# Shaping a helical minibinder against a DUF6699 protein

The surface covered by the binder was largely hydrophobic, built from helices and neighboring strands, with polar and charged residues along its edge. It belonged to a DUF6699 domain-containing protein from the fungal family Omphalotaceae, and the sequence shown may be just one domain of that protein.

Target sequence: MQLYHPFLPWDIHIQASSTSGITIADILSQLYYQLQSSIVKTDYNNDVLSSDDKERLDSGYHRRNSDSGGQAGTVRKVDFLGLDFFFQGLARTREGWLIKTIRIPRPLIAS

Starting sequence of the 70-residue minibinder: SDDEVLQVIDALIGLILNYLKSGKKISDPEVRKKFKENHEELVKKLKKDPKNKKVIEEVEEFYNKMMKEA

Predicted structure:
């Protein structure tokens, strides 16, 4: 099972933790583990990254560090989302499951 | 049902992203309270249909893993 986001320079490959197949716990734990991990030099010094990608990463880290009162620690892979981190859902595509996010929370729709 | 499973996955991914971008640690009492309240609400909704027993077990596995990261 593959999850991806246009701002993440890698795909998230979910693997079964047992012979029972992929569980909800597998999806959520592996997504969390990857996004919370610190970046390494190859994540940043990468020919695939544009200047916009690097600026987005820096903005994401700065926002998270500011929101925590300077307690963010290292740059994490989730910081690649920049300011576009309000989750909007998963969408099935030909490439896998698109992680949809927006910069501003979606307003509640009364109906 | 598949719709309920997707709603659970969507809710928990949203919780994870909000937590990760907060810059707070899982040991923070406010974070632990939000995870606990979300978990209890999800389980209550899922228990309405006995077909969700497996889904509840998987959600509890994830919750327990997150709460052990102190």
């Amino acid at each position: 099972m593959q999850l991806y986001h246009p701002f993440l320079p890698w795909d998230i490959h979910i693997q079964a933790s047992s012979t029972s197949g992929i569980t909800i716990a597998d999806i959520l734990s592996q997504l969390y583990y990857q996004l919370q991990s610190s970046i390494v030099k190859t994540d940043y010094n990468n020919d695939v990254l544009s200047s916009d990608d690097k600026e987005r990463l820096d903005s994401g880290y700065h926002r998270r560090n500011s929101d925590s009162g300077g307690q963010a620690g290292t740059v994490r892979k989730v910081d690649f989302l920049g300011l576009d981190f309000f989750f909007q859902g998963l969408a099935r595509t030909r490439e896998g499951w698109l992680i949809k996010t927006i910069r501003i929370p979606r307003p509640l729709i009364a109906s | 049902s598949d719709d309920e499973v997707l709603q659970v996955i969507d809710a928990l991914i949203g919780l994870i992203l909000n937590y990760l971008k907060s810059g707070k640690k899982i040991s923070d009492p406010e974070v632990r309270k939000k995870f606990k309240e979300n978990h209890e609400e999800l389980v209550k909704k899922l228990k309405k249909d006995p077909k969700n027993k497996k889904v509840i077990e998987e959600v509890e596995e994830f919750y327990n893993k997150m709460m052990k990261e102190a």

All structures and binding effects described here were predicted by computation, and none was measured in an experiment.

The binder's helix 1 ran from the target's Ile24, past Leu28 and Phe87, toward Tyr32 and Asp79. Its helix 3 lay alongside the target's stretch from Thr23 to Tyr32. Mutations were always made in the binder, and each variant was built from and compared with the reference, meaning the best design up to that point.

## The C-terminal ends of helices 1 and 3

The first variant combined Gly14→Phe, Lys21→Tyr and Gly23→Arg, and the takeaway was that predicted binding deteriorated sharply. No reliable bound arrangement emerged. Both glycines had only grazed the target, but Lys21 had formed a salt bridge with the target's Asp79, hydrogen-bonded to its Gly60 backbone and rested against its Val78 and Phe85. Tyrosine cannot keep a salt bridge, and the new arginine may have been repelled by the target's Arg64. With the mutations made together, the blame could not be assigned.

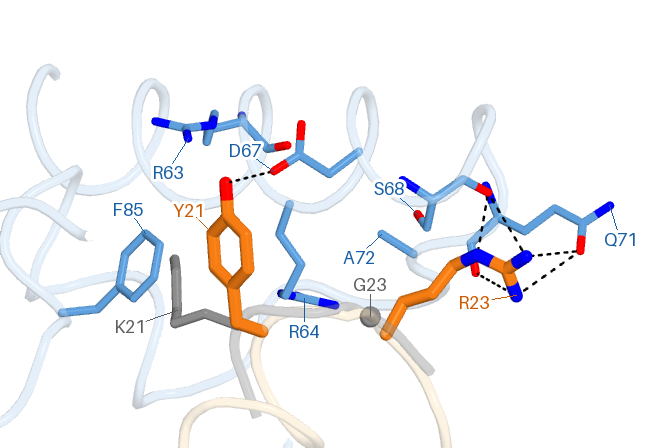
Lys21→Tyr and Gly23→Arg near the target's Arg64, Ser68, Gln71 and Phe85, with old side chains in gray, new ones in orange and target residues in blue. The close-ups each come from a single predicted structure, whose polar contacts are dashed; some don't hold up in repeat predictions, and the text doesn't count them.

Leu17→Phe was likely, relative to the reference, to be very detrimental to binding. Leucine had packed against the target's Phe87, and phenylalanine reached Leu35 and Leu81 as well. Elsewhere, the binder's Asp10 gained a hydrogen bond to the target's Leu90 backbone, while its Val5 lost the target's Ile24. The larger ring may have nudged helix 1 out of its seat.

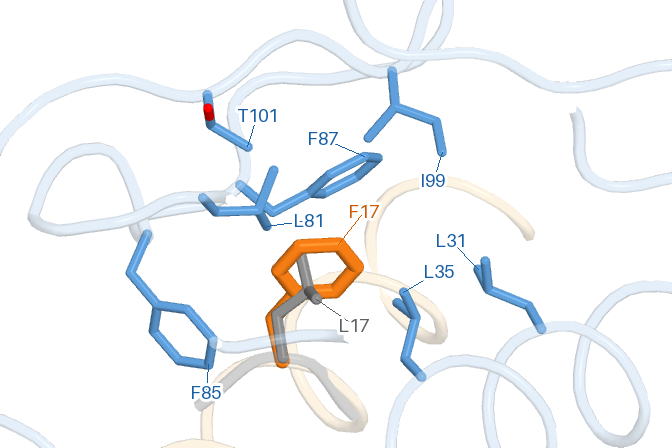
Leu17→Phe among the target's Leu31, Leu35, Leu81, Phe85 and Phe87.

What Glu69→Phe did, basically, was cut predicted binding steeply. Near the end of helix 3, glutamate had hydrogen-bonded to the target's Tyr32, whereas phenylalanine packed against Tyr32 and Tyr33. Aromatic pairing can be favorable, but this edge of the site may have been better served by a polar side chain facing the tyrosine hydroxyls and water. The starting design remained the reference.

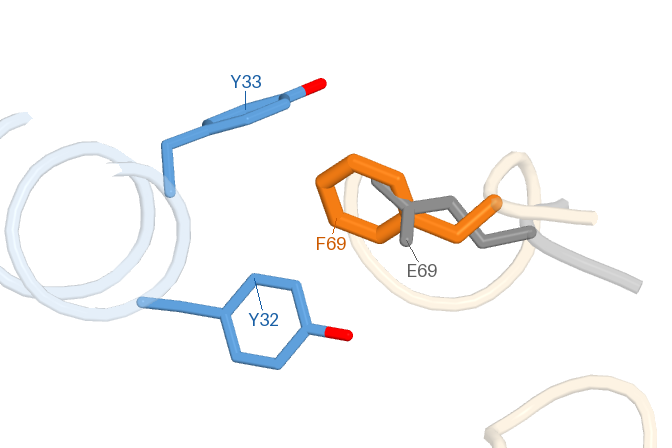
Glu69→Phe beside the target's Tyr32 and Tyr33.

## Helix 1 and the target's strands

For Asp10→Asn, the takeaway was that predicted binding improved. Asparagine kept the contact with the target's Phe87 and added a hydrogen bond to its Leu90 backbone. Aspartate had managed such a bond in the Leu17→Phe variant, so the advantage may also have come from the neutral amide, which costs less to bury beside hydrophobic residues. This variant became the reference.

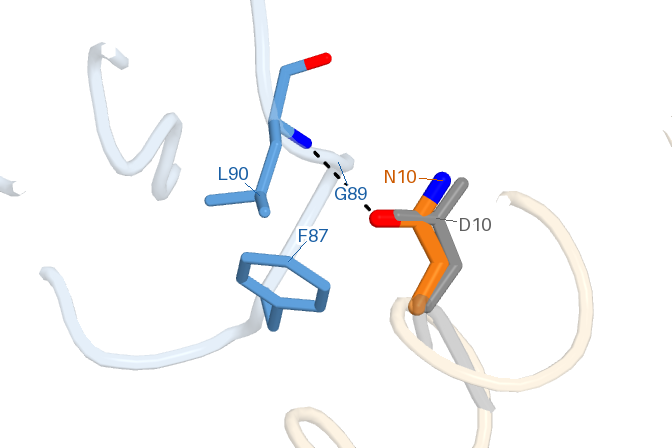
Asp10→Asn beside the target's Phe87, Gly89 and Leu90.

Together, Gly14→Tyr, Glu61→Gln and Glu69→Phe were likely to be much worse for binding than the reference. Tyrosine gained packing against the target's Phe86 and Phe87, but glutamine loosened the contact with its Ala25. Phenylalanine met the target's Tyr32 at the cost of a hydrogen bond, which in this reference went to Tyr33. Glu69→Phe had already fared badly alone, so the result said little about its companions.

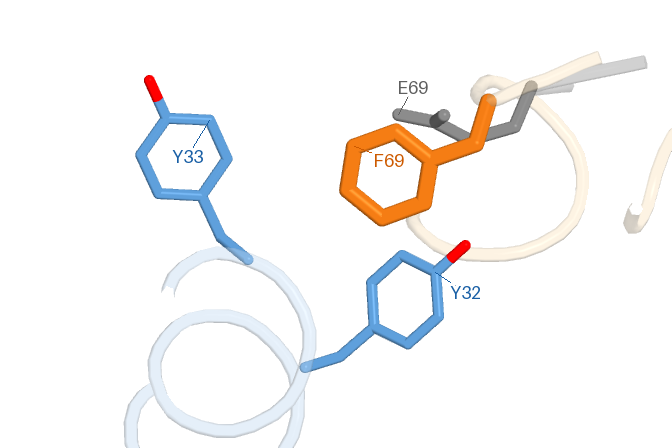
Glu69→Phe with the target's Tyr32 and Tyr33.

What Ile9→Leu did, in essence, was leave predicted binding about where it was. Isoleucine had touched the target's Ile24 and Ile27. Leucine kept Ile27 and reached Leu28 and Leu90, while the binder's Val8 took up contact with Ile24. Farther away, the binder's Glu69 lost its hydrogen bond. The gains and losses apparently balanced, and the mutation was not adopted here.

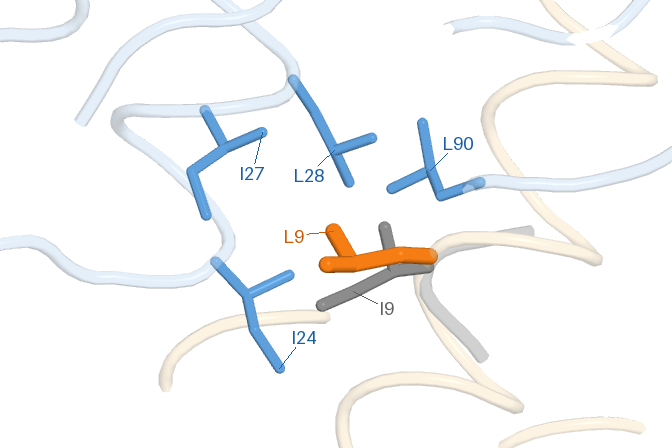
Ile9→Leu among the target's Ile24, Ile27, Leu28 and Leu90.

The takeaway for Leu15→Ile was a large fall in predicted binding. Neither side chain made lasting contact with the target, so the interface offered no explanation. Isoleucine branches close to the backbone and suits helices less well than leucine, which may have disturbed the binder's own fold.

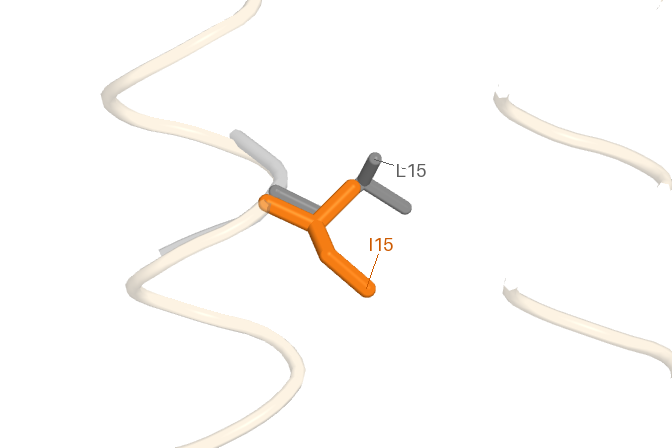
Leu15→Ile, with no target residue near enough to be drawn.

Gly14→Phe, now tested alone, was likely to benefit binding relative to the reference. Glycine had scarcely reached the target's Phe87, whereas phenylalanine packed against both Phe86 and Phe87. The binder's Val59 also picked up the target's Ile24. The ring plausibly covered unused aromatic surface, and replacing glycine may have steadied the helix. This suggested that the first variant had suffered from its other mutations or from the combination. Phe14 joined Asn10 in the reference.

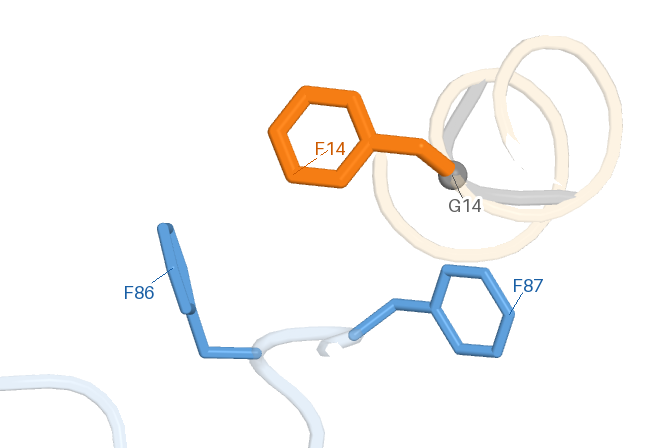
Gly14→Phe against the target's Phe86 and Phe87.

## Helix 3, a loop and the middle of helix 1

What Met66→Ala did was greatly reduce predicted binding. Methionine had lain against the target's Tyr32, which alanine was too short to reach, and the binder's Val59 lost the target's Ile24. A long, flexible nonpolar side chain seemed necessary to cover the tyrosine ring from helix 3.

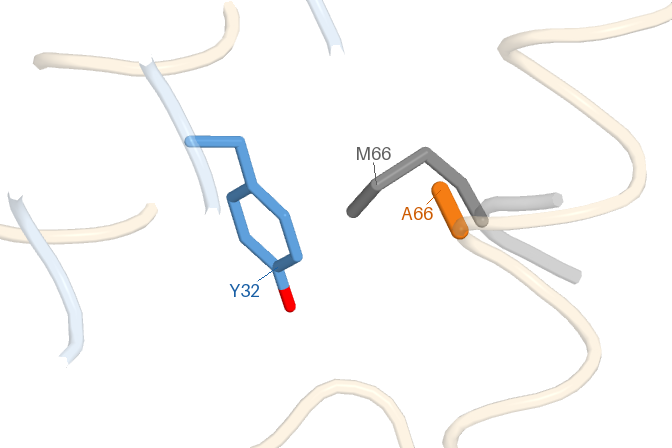
Met66→Ala beside the target's Tyr32.

With Leu17→Thr, the takeaway was that predicted binding deteriorated badly. Leucine had packed against the target's Phe87, but with threonine the complex could not be modelled with confidence. A shorter, polar side chain probably filled this hydrophobic hollow poorly. Since phenylalanine had also fared badly, the position appeared selective for size and shape.

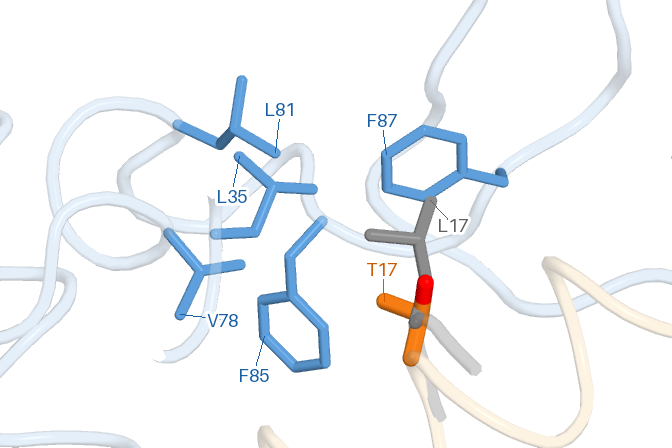
Leu17→Thr near the target's Leu35, Val78, Leu81, Phe85 and Phe87.

Lys51→Gly was likely to be neutral for binding relative to the reference. This loop position had no steady contact with the target before or after, and loops often accommodate glycine. The reference kept its lysine.

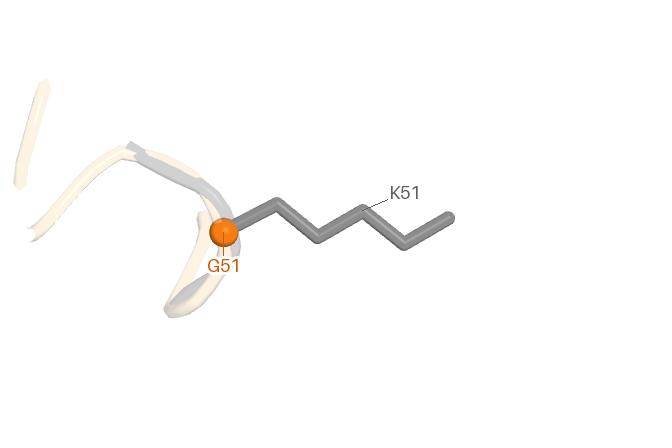
Lys51→Gly, with no target residue close enough to show.

What Phe62→Lys did, basically, was weaken predicted binding severely. Phenylalanine had covered the target's Ala25, Leu28 and Ser29, and the lysine variant found no dependable placement. Losing the broad ring and bringing a charge onto this mostly nonpolar patch were both plausible causes.

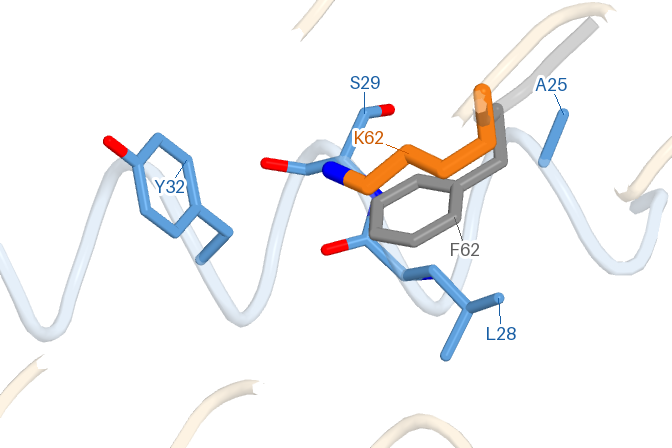
Phe62→Lys facing the target's Ala25, Leu28, Ser29 and Tyr32.

The takeaway for Phe62→Pro was another large drop in predicted binding. Proline still touched the target's Ala25 and Leu28 but not Ser29. The binder's Glu61 lost the target's Ala25, although its Glu69 gained a hydrogen bond to Tyr32. Proline covers less surface and lacks the backbone NH that a helix needs, so it may have distorted helix 3.

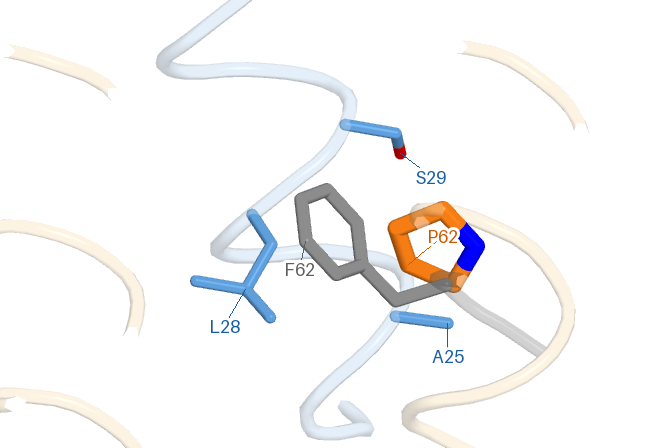
Phe62→Pro facing the target's Ala25, Leu28 and Ser29.

Glu69→Met was likely to be detrimental to binding relative to the reference. Glutamate only brushed the target's Tyr32 in this reference, and methionine packed against it, so the contacts did not explain the loss. As with phenylalanine, a nonpolar side chain may simply have suited this edge less well. The reference still carried only Asn10 and Phe14 as changes.

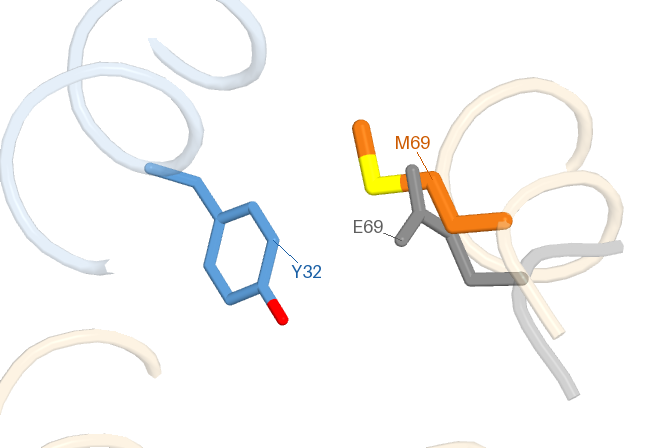
Glu69→Met beside the target's Tyr32.

## The Leu20 pocket and the target's helical face

What Leu20→Ile, Lys21→Tyr and Ser22→Gln did together was lower predicted binding drastically. Leu20 had nestled among the target's Tyr32, Leu35, Gln36 and Val78, Lys21 had supplied the salt bridge to its Asp79, and Ser22 had barely met it. The variant gave no trustworthy complex. Altered branching at position 20 or the missing charge at position 21 could each have mattered, but neither was isolated.

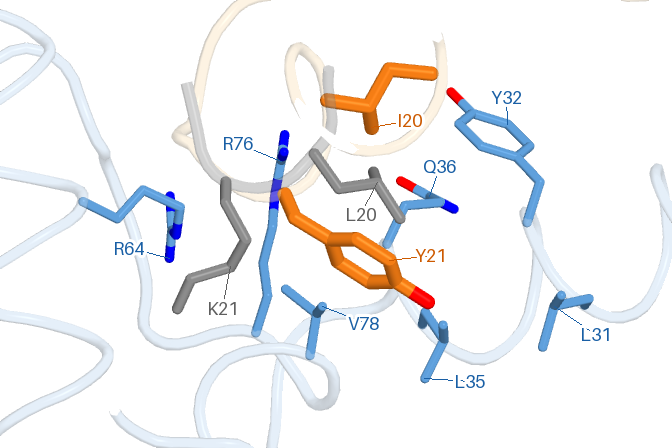
Leu20→Ile and Lys21→Tyr, with the variant laid onto the earlier design's pose, near the target's Tyr32, Leu35, Gln36, Arg64 and Val78.

For Leu20→Phe alone, the takeaway was that predicted binding fell a long way. The bound arrangement again became uncertain, leaving no new contacts to interpret. The pocket between the target's Tyr32, Leu35, Gln36 and Val78 probably fitted leucine's shape too closely to accept a rigid ring.

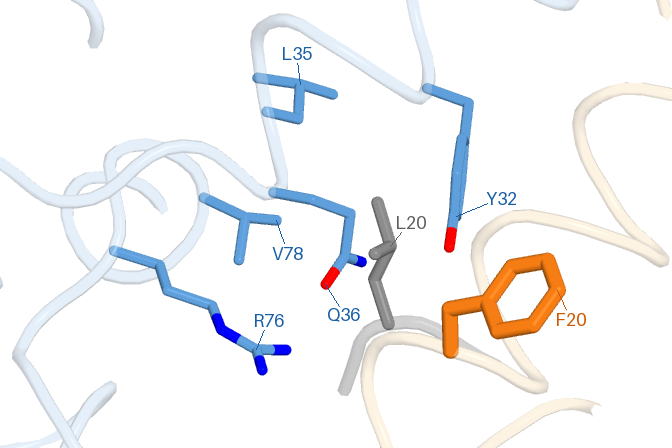
Leu20→Phe among the target's Tyr32, Leu35, Gln36, Arg76 and Val78.

The combination of Ile9→Leu, Val55→Ile and Lys65→Ile was likely to be beneficial for binding relative to the reference. Leu9 kept the target's Ile24 and Ile27 and added Leu28 and Leu90. On helix 3, glancing contacts became firm packing, with Ile55 on the target's Ile24 and Ile65 on its Ser29. The binder's Val8 also gained contact with Ile24, while Val59 lost it. Fuller nonpolar coverage plausibly explained the gain, but no single mutation could be credited, and Ile9→Leu had been neutral in an earlier background. All three entered the reference.

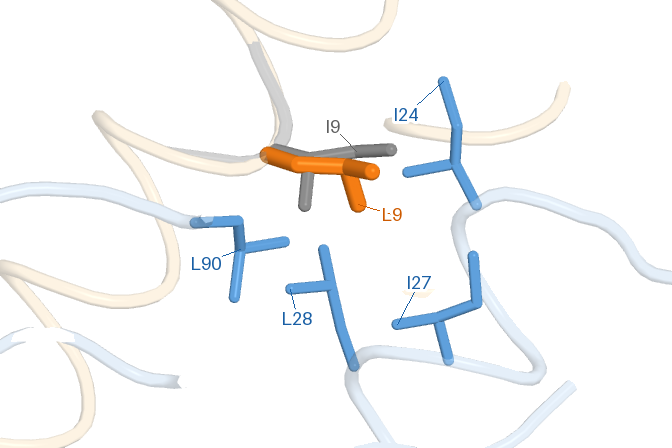
Ile9→Leu against the target's Ile24, Ile27, Leu28 and Leu90.

What Leu20→Gln, Phe62→Tyr and Ile65→Thr did, taken together, was sharply reduce predicted binding. No convincing complex remained. Each mutation put a polar group where a nonpolar side chain had packed: Leu20 in its pocket, Phe62 over the target's Ala25, Leu28 and Ser29, and Ile65 on Ser29. Burying those groups was probably costly, though their separate effects were unknown.

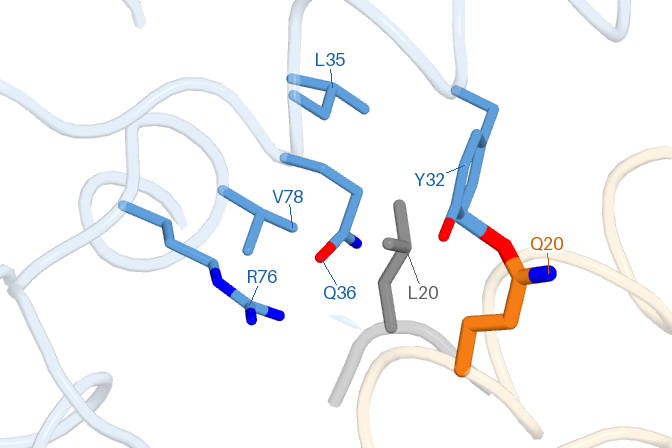
Leu20→Gln among the target's Tyr32, Leu35, Gln36, Arg76 and Val78.

## The whole interface

The best design carried Ile9→Leu, Asp10→Asn, Gly14→Phe, Val55→Ile and Lys65→Ile. Its interface was modelled with confidence, and it was predicted to bind far better than the starting design.

Final sequence: SDDEVLQVLNALIFLILNYLKSGKKISDPEVRKKFKENHEELVKKLKKDPKNKKIIEEVEEFYNIMMKEA

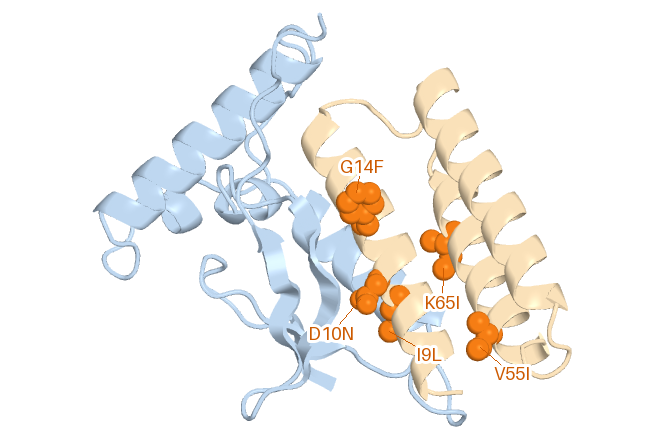
The final complex, with the target in pale blue, the binder in pale orange and the side chains that differ from the start as orange spheres.

On the binder's helix 1, the predictions favored a continuous hydrophobic face, with Leu9, Leu12, Ile13 and Ile16 around the target's Leu28 and leucines at the selective positions 17 and 20. Toward the target's strands, they favored a neutral amide at position 10 for the Leu90 backbone and phenylalanine at position 14 for Phe86 and Phe87. The binder's Lys21 retained its salt bridge to the target's Asp79, although it was never mutated alone.

On helix 3, they favored Phe62 over the target's Ala25, Leu28 and Ser29, Met66 against its Tyr32, and a polar Glu69 at the tyrosine edge. Isoleucines at positions 55 and 65 were favored as part of a set with Leu9.

The predictions argued against bulkier rings at binder positions 17 and 20, polar or charged groups in the hydrophobic center, proline at 62, a short side chain at 66 and nonpolar replacements at 69. They also favored keeping Leu15, even though it made no steady contact with the target.